The target is the copper amine oxidase N-terminal domain-containing protein from Paenibacillus.

Target sequence: MKNRLFTFVALGVILSGTLIYGNFNIGNSTTVLAKSQDIQDMTVQVQHETVYINDLSDLNGELQIKADEIEWYEGEEANTVFVEQEPNAGIDYAPDGYYIVNEQETNETLKIADDATVTVQIYDRTGDIKDIDIQWDEEISLDKFAELYGDTTNMDMSVFPYHLTIENGEVTQIVQQYIP

Starting minibinder: QSRPPHYLKSARFDPNLAIIYYINFYKEYKDEETAEEVYEVFKRVLEKYSDKVSKEKAEELLKLAKKILKEL

Co-folded model of the target and the binder:
């Protein structure tokens, strides 16, 4: 999807901070890779979670997060859930293109693997708020992510959901979900 | 009977993020009428979230938004 989806809903979405473009992200689905990983499959438990990150801390050189698991819906699933959750809204689709359910807030501690990958969509690159823009699927280091998360001067990275890949109890992939 | 925007209750809000989105929207369209509309929408967003943004912070952000829109 190109820029047209962003511009089409931009003024109406600003209050919600949502664009449909987020449909490109890996959702709540669990993926089991093909047979080429037979040996690894016997020793690796893979889980996918969408979370708010409530805390990111360094404990003796090991990064860990406190995660609040959420239900993230987009597309037609978001429309279905929205209508069920918001029967009095007077519309039959999710106006933001997504819907979040977080009825029981949690605070799970997850260790981040040293070689974890981090993908972001928007962050404070320069320290100047007017320069902050979207750079889709930019890979950054885990140390850079920790630095960005800790600096809320121009942008609070904790307001975004994150799609996690968890392998054998450790986070191996973090993908920021853009929500304009 | 209108409902409050409670369907946004699980989404988090950062007033700086709101201004970032408006700046990026203006950069894409770059016309004076759109800039005025964007500013007025941003003002209403800050009023809507007045329980999360102090009046002093809202005024500071409105000054910043106007300055940025004028420079762009």
């Amino acid at each position: 999807m190109k820029n047209r989806l962003f511009t089409f809903v931009a003024l109406g979405v600003i209050l919600s901070g949502t664009l449909i473009y987020g449909n490109f992200n890996i959702g709540n689905s669990t993926t089991v890779l093909a047979k080429s990983q037979d040996i690894q499959d016997m020793t690796v438990q893979v889980q996918h979670e969408t979370v708010y990150i409530n805390d990111l801390s360094d404990l003796n050189g090991e990064l860990q997060i406190k995660a609040d698991e959420i239900e993230w819906y987009e597309g037609e699933e978001a429309n279905t859930v929205f209508v069920e959750q918001e029967p009095n809204a007077g519309i039959d689709y999710a106006p933001d293109g997504y819907y979040i359910v977080n009825e029981q807030e949690t605070n799970e501690t997850l260790k981040i693997a040293d070689d974890a990958t981090v993908t972001v969509q928007i962050y404070d690159r320069t320290g100047d708020i007017k320069d902050i823009d979207i750079q889709w699927d930019e890979e950054i280091s885990l140390d850079k992510f920790a630095e960005l998360y800790g600096d809320t001067t121009n942008m609070d990275m904790s307001v975004f959901p994150y799609h996690l890949t968890i392998e054998n109890g450790e986070v191996t992939q973090i993908v920021q979900q853009y929500i304009p | 009977q209108s409902r409050p925007p409670h369907y946004l209750k699980s989404a988090r809000f950062d007033p700086n993020l709101a201004i970032i989105y408006y700046i990026n929207f203006y950069k894409e369209y770059k016309d004076e009428e759109t800039a005025e509309e964007v500013y007025e929408v941003f003002k209403r967003v800050l009023e809507k979230y007045s329980d999360k943004v102090s009046k002093e912070k809202a005024e500071e952000l409105l000054k910043l938004a106007k300055k940025i829109l004028k420079e762009l």

Every structure we discuss is a computed model, and every binding outcome is a prediction rather than a measurement.

## Trial 1: Asn16 and Glu28

We begin by mutating the binder's asparagine 16 to tyrosine and glutamate 28 to valine, which is expected to hurt badly. In the starting design, our current lead, Asn16 on helix 1 touches target Ile129 and hydrogen-bonds to the Asn154 backbone, while Glu28 has no steady partner. The variant cannot be placed reliably on the target. Tyrosine may be too bulky, but either mutation could be responsible.

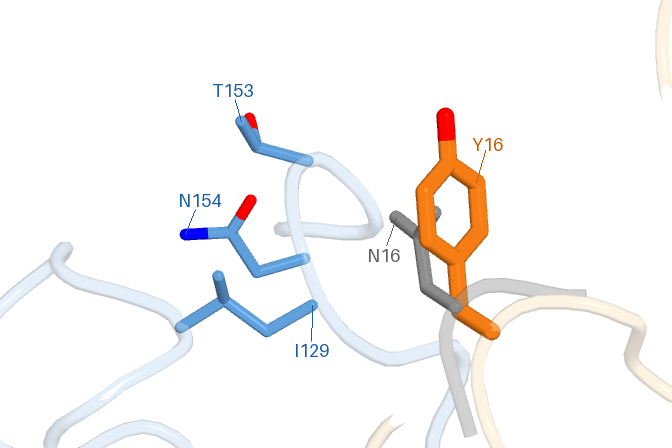
Asparagine 16 to tyrosine, with the old side chain gray, the new one orange, and target Ile129, Thr153 and Asn154 blue. Dashes in these pictures mark polar contacts in a single prediction; a bond that most other predictions lack is treated as absent in the text.

## Trial 2: Ile23

Isoleucine 23 to glutamate is predicted to be strongly deleterious. This helix 1 residue only grazes target Ile129 and Lys130, yet replacing it leaves the binding arrangement uncertain. Perhaps a charge is poorly tolerated in this spot.

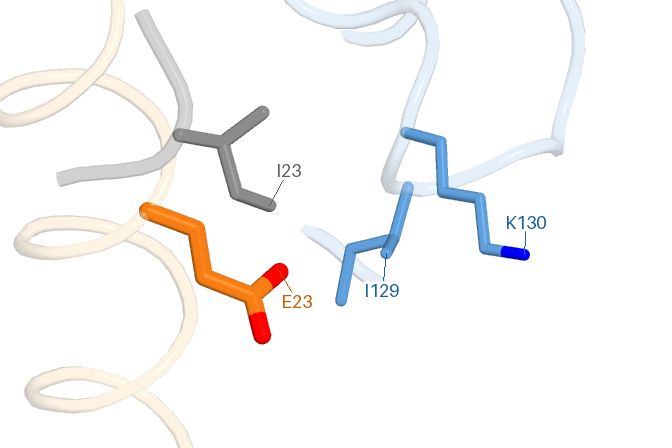
Isoleucine 23 to glutamate, beside target Ile129 and Lys130.

## Trial 3: Leu17 and Tyr29

With leucine 17 to glutamate and tyrosine 29 to arginine, both on helix 1, we expect a much weaker binder. Leu17 rests against target Phe160, whereas Tyr29 makes no lasting contact. No convincing complex emerges, plausibly because a carboxylate is costly to bury against an aromatic ring, though neither mutation is tested alone.

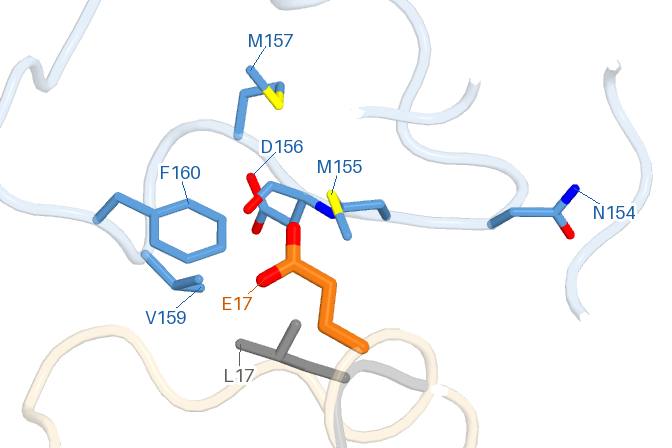
Leucine 17 to glutamate, overlaid on the earlier pose, near target Asp156, Val159 and Phe160.

## Trial 4: Arg12 and Asp14

Two loop mutations, arginine 12 to proline and aspartate 14 to alanine, are expected to hurt severely. Arg12 lies against target Tyr52 and Val159 and hydrogen-bonds to Asn54 and the Ser158 backbone; Asp14 bonds to the backbone of target Asp156. Neither new side chain can hydrogen-bond, which may explain why the variant has no clear placement.

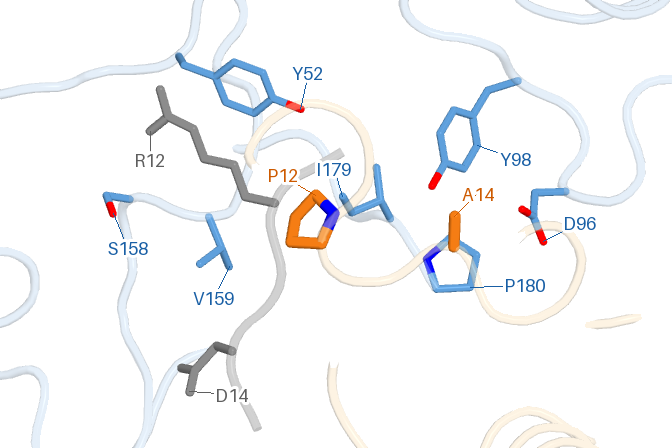
Arginine 12 to proline and aspartate 14 to alanine, with target Tyr52, Ser158 and Val159.

## Trial 5: Arg3 and Asn16

Pairing arginine 3 to asparagine with asparagine 16 to tyrosine is predicted to be highly deleterious. Arg3, in the opening loop, has no stable contact to lose, and the complex is again uncertain. Tyr16 is shared with the first trial, strengthening the suspicion that the backbone of target Asn154 needs a compact polar partner.

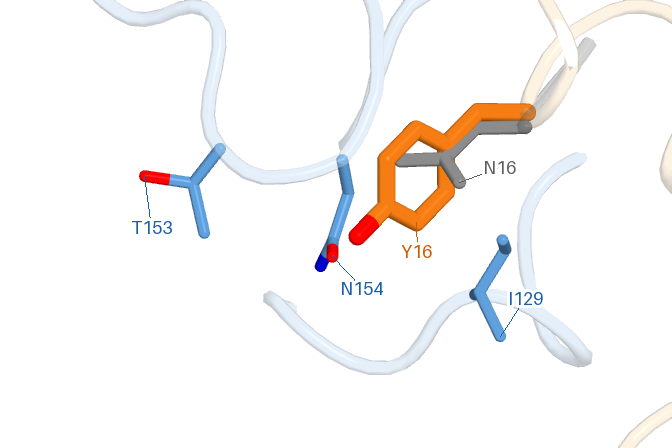
Asparagine 16 to tyrosine, near target Ile129, Thr153 and Asn154.

## Trial 6: Asp14 and Asn24

A design carrying aspartate 14 to arginine and asparagine 24 to histidine is expected to be a far weaker binder. The original residues hydrogen-bond to the target backbone at Asp156 and Ile132, respectively. Such bonds need precise reach, so either larger replacement could interfere, but the new model is too uncertain to tell.

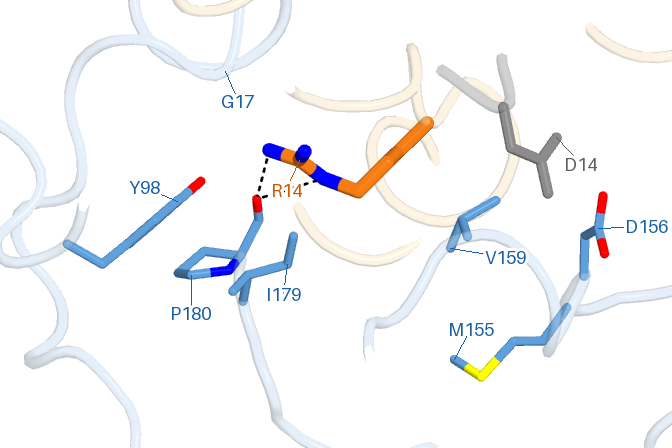
Aspartate 14 to arginine, with target Met155, Asp156 and Val159.

## Trial 7: Arg12 and Glu28

Next come arginine 12 to tyrosine and glutamate 28 to arginine, together expected to hurt greatly. Only Arg12 has steady contacts beforehand, and no dependable arrangement is found afterward. Tyrosine probably cannot bridge target Asn54 and Ser158 as arginine does, although position 28 may contribute too.

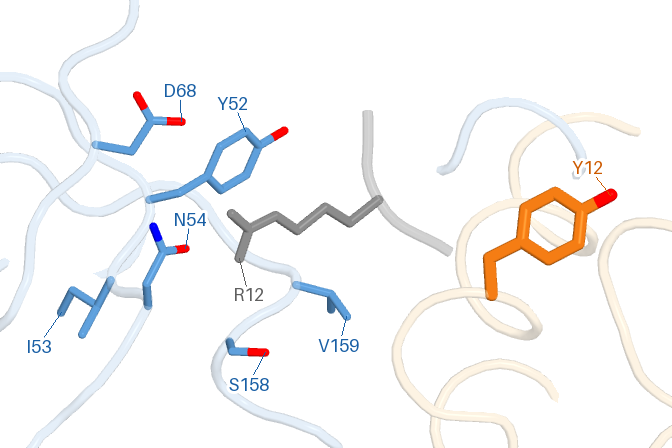
Arginine 12 to tyrosine, overlaid on the earlier pose, with target Tyr52, Asn54, Ser158 and Val159.

## Trial 8: Ile23

Isoleucine 23 to phenylalanine is predicted to be deleterious. The light contact with target Ile129 and Lys130 gives way to an ill-defined complex. The penalty is smaller than with glutamate, suggesting that hydrophobicity counts, but so does shape.

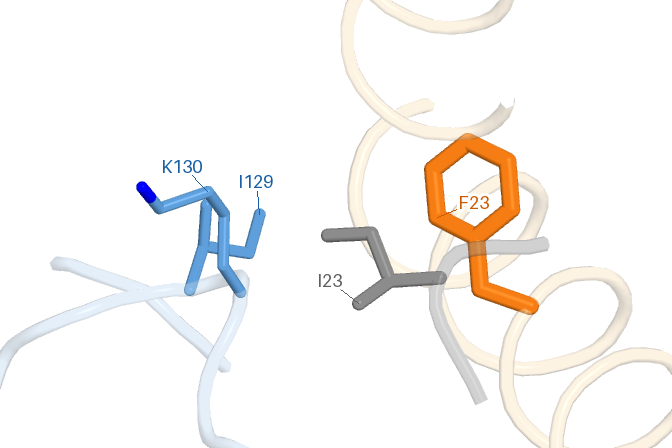
Isoleucine 23 to phenylalanine, beside target Ile129 and Lys130.

## Trial 9: Arg3 and Ile23

We expect a much weaker binder from arginine 3 to histidine plus isoleucine 23 to glutamine. Neither original residue engages the target much, yet the variant has no reliable placement. Position 23 may dislike even uncharged polarity, though this pair cannot establish that.

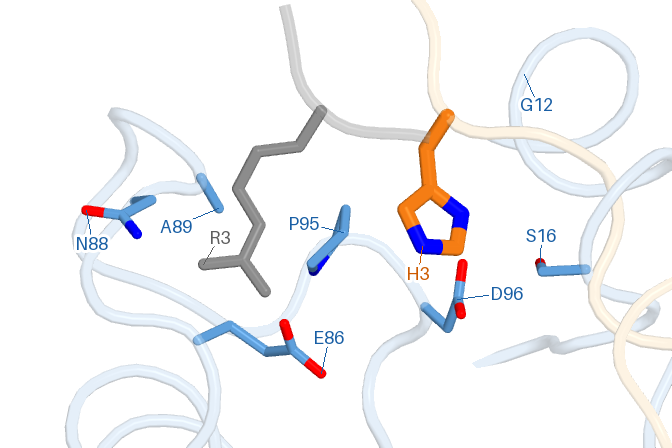
Arginine 3 to histidine, overlaid on the earlier pose, with target Glu86, Pro95 and Asp96.

## Trial 10: Ser10

Serine 10 to glycine, in the opening loop, is expected to help greatly. The position keeps its backbone hydrogen bond to target Tyr52 but stops touching Ile100. The binder shifts: its His6 gains packing and a hydrogen bond with target Asp96, its Ala11 meets target Tyr98, and its Asp14 loses the bond to target Asp156. Glycine's small size and backbone freedom may let the loop settle more favorably. This variant becomes the current lead.

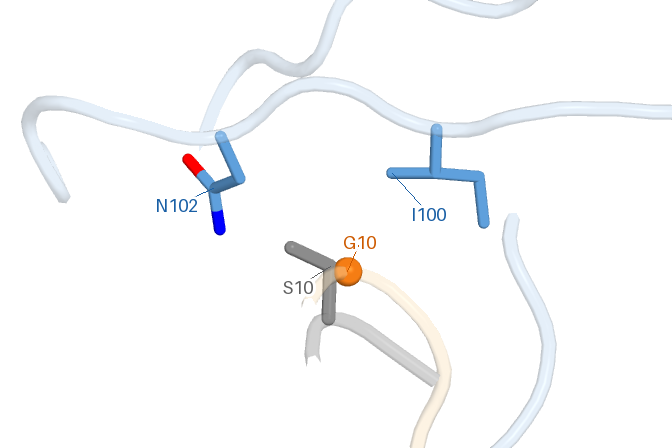
Serine 10 to glycine, near target Ile100 and Asn102.

## Trial 11: Ile23

On that background, isoleucine 23 to tyrosine is predicted to be strongly deleterious. Isoleucine just brushes target Lys130, while tyrosine yields no trustworthy complex. All the replacements tried here are consistent with a preference for a moderately sized aliphatic side chain.

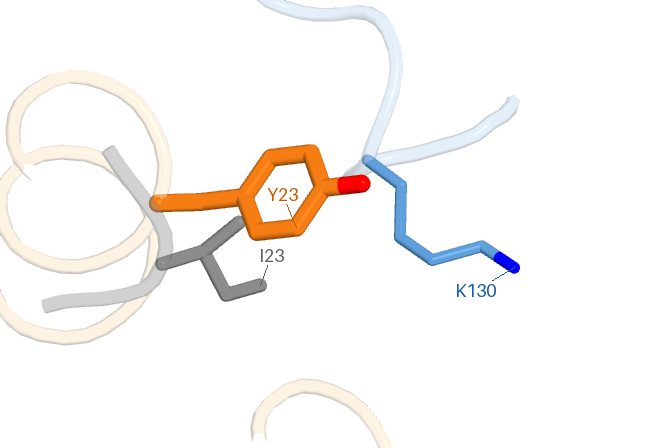
Isoleucine 23 to tyrosine, beside target Lys130.

## Trial 12: Lys27 and Glu33

Combining lysine 27 to glutamine with glutamate 33 to alanine is expected to hurt substantially. On helix 1, position 27 loses its hydrogen bond to the backbone of target Lys130; in the following loop, position 33 loses its salt bridge to target Arg4. Binder His6 and Tyr7 shed contacts too. Glutamine may lack lysine's reach, but its effect is not isolated.

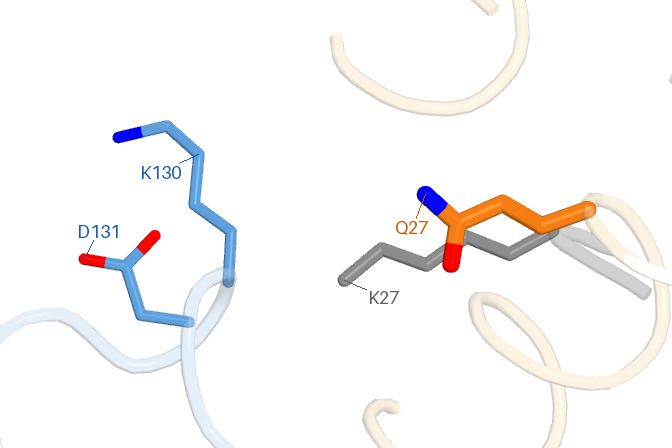
Lysine 27 to glutamine, with target Lys130 and Asp131.

## Trial 13: His6 and Gly10

The variant with histidine 6 to tryptophan and glycine 10 to leucine is expected to be a far weaker binder. Position 6 trades target Pro95 and hydrogen bonds with Asp96 for packing against Pro180, and position 10 loses its bond to target Tyr52. Despite some new contacts elsewhere, the added bulk seems to disrupt the loop's fit.

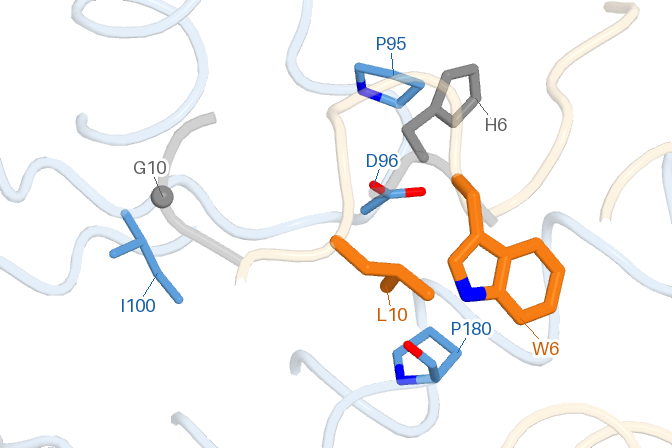
Histidine 6 to tryptophan and glycine 10 to leucine, with target Pro95, Asp96, Ile100 and Pro180.

## Trial 14: Glu33

Glutamate 33 to valine is predicted to be neutral, so the current lead stays. The salt bridge to target Arg4 disappears and binder Ala11 leaves target Tyr98, while binder Ile23 settles against target Lys130. The bridge looks dispensable, which points suspicion toward position 27 in trial 12.

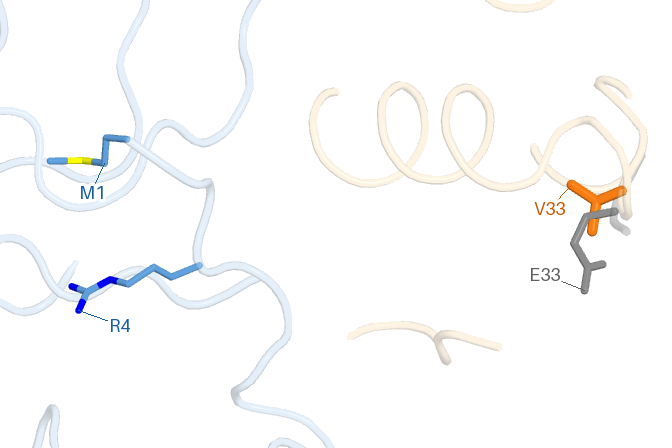
Glutamate 33 to valine, near target Met1 and Arg4.

## Trial 15: Tyr22

Changing tyrosine 22 to leucine on helix 1 is expected to hurt badly. Neither side chain holds a target contact, but the binder moves. Its Tyr21 gains contacts with target Tyr178 and Ile179, while its Pro5 leaves target Pro180 and its His6 loses hydrogen bonding to target Asp96. The effect appears indirect, perhaps through the binder's own packing.

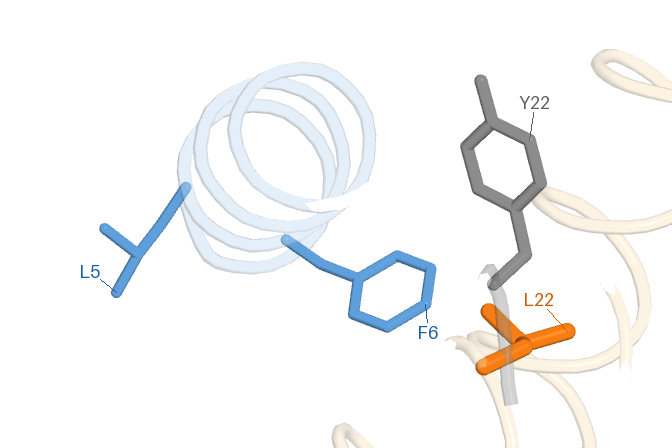
Tyrosine 22 to leucine, with target Leu5 and Phe6.

## Trial 16: Ser2 and Glu33

Together, serine 2 to isoleucine and glutamate 33 to valine are predicted to be beneficial, and both join the current lead. Neither new loop residue steadily touches the target, and the bridge to target Arg4 is lost. As the binder repositions, His6 exchanges its side-chain bond to target Asp96 for one to Glu86 and nestles against Phe82; binder Tyr7 leaves target Pro180. Since Val33 alone is predicted to be neutral, Ile2 or the combination probably matters, though direct contacts do not explain how.

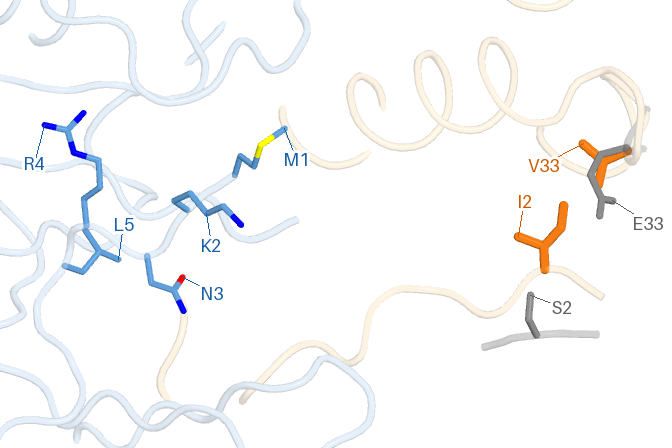
Serine 2 to isoleucine and glutamate 33 to valine, with target Met1 through Leu5.

## Trial 17: Arg3

Arginine 3 to lysine is expected to give a weaker binder. In the current lead, Arg3 now forms a salt bridge with target Asp96 and hydrogen-bonds to the Pro95 backbone. Lysine keeps neither, and binder His6 returns from target Phe82 and Glu86 to Asp96. Arginine's broad guanidinium group apparently offers more than charge alone.

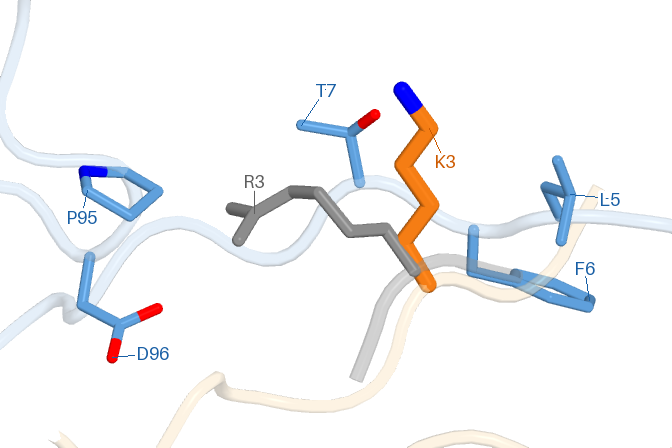
Arginine 3 to lysine, near target Pro95 and Asp96.

## What the target wants

The best design overall comes from trial 16 and carries serine 2 to isoleucine, serine 10 to glycine and glutamate 33 to valine. Its interface is modelled with confidence, and it is expected to be a much stronger binder than the start.

Final sequence: QIRPPHYLKGARFDPNLAIIYYINFYKEYKDEVTAEEVYEVFKRVLEKYSDKVSKEKAEELLKLAKKILKEL

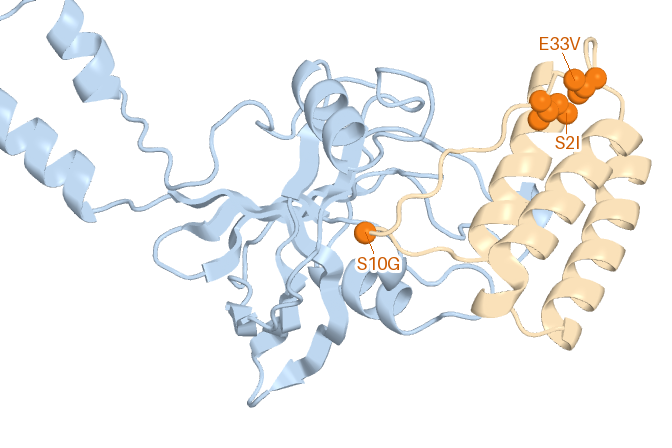
The whole final complex, with the target pale blue, the binder pale orange, and side chains that differ from the start as orange spheres.

In the binder's opening loop, the predictions favor glycine at 10 among well-placed polar groups: Arg3 for target Asp96, His6 for Glu86, and Arg12 for Asn54 and the Ser158 backbone. Binder Pro5 and Leu8 add nonpolar packing, and Ile2 with Val33 appears to help indirectly.

On helix 1, they favor hydrophobic Leu17, Ile20, Tyr21 and Ile23 against target Phe160, Pro180 and the stretch from Ile129 to Ile132, joined by Ile68 from helix 3. Binder Asn16, Asn24 and Lys27 supply hydrogen bonds to the target backbone.

They disfavor polar or aromatic residues at 23, leucine at 22 and lysine at 3. With less certainty, because the mutations come in pairs, they also argue against bulk at 6, 10 and 16, charge at 17, and replacing Arg12, Asp14, Asn24 or Lys27.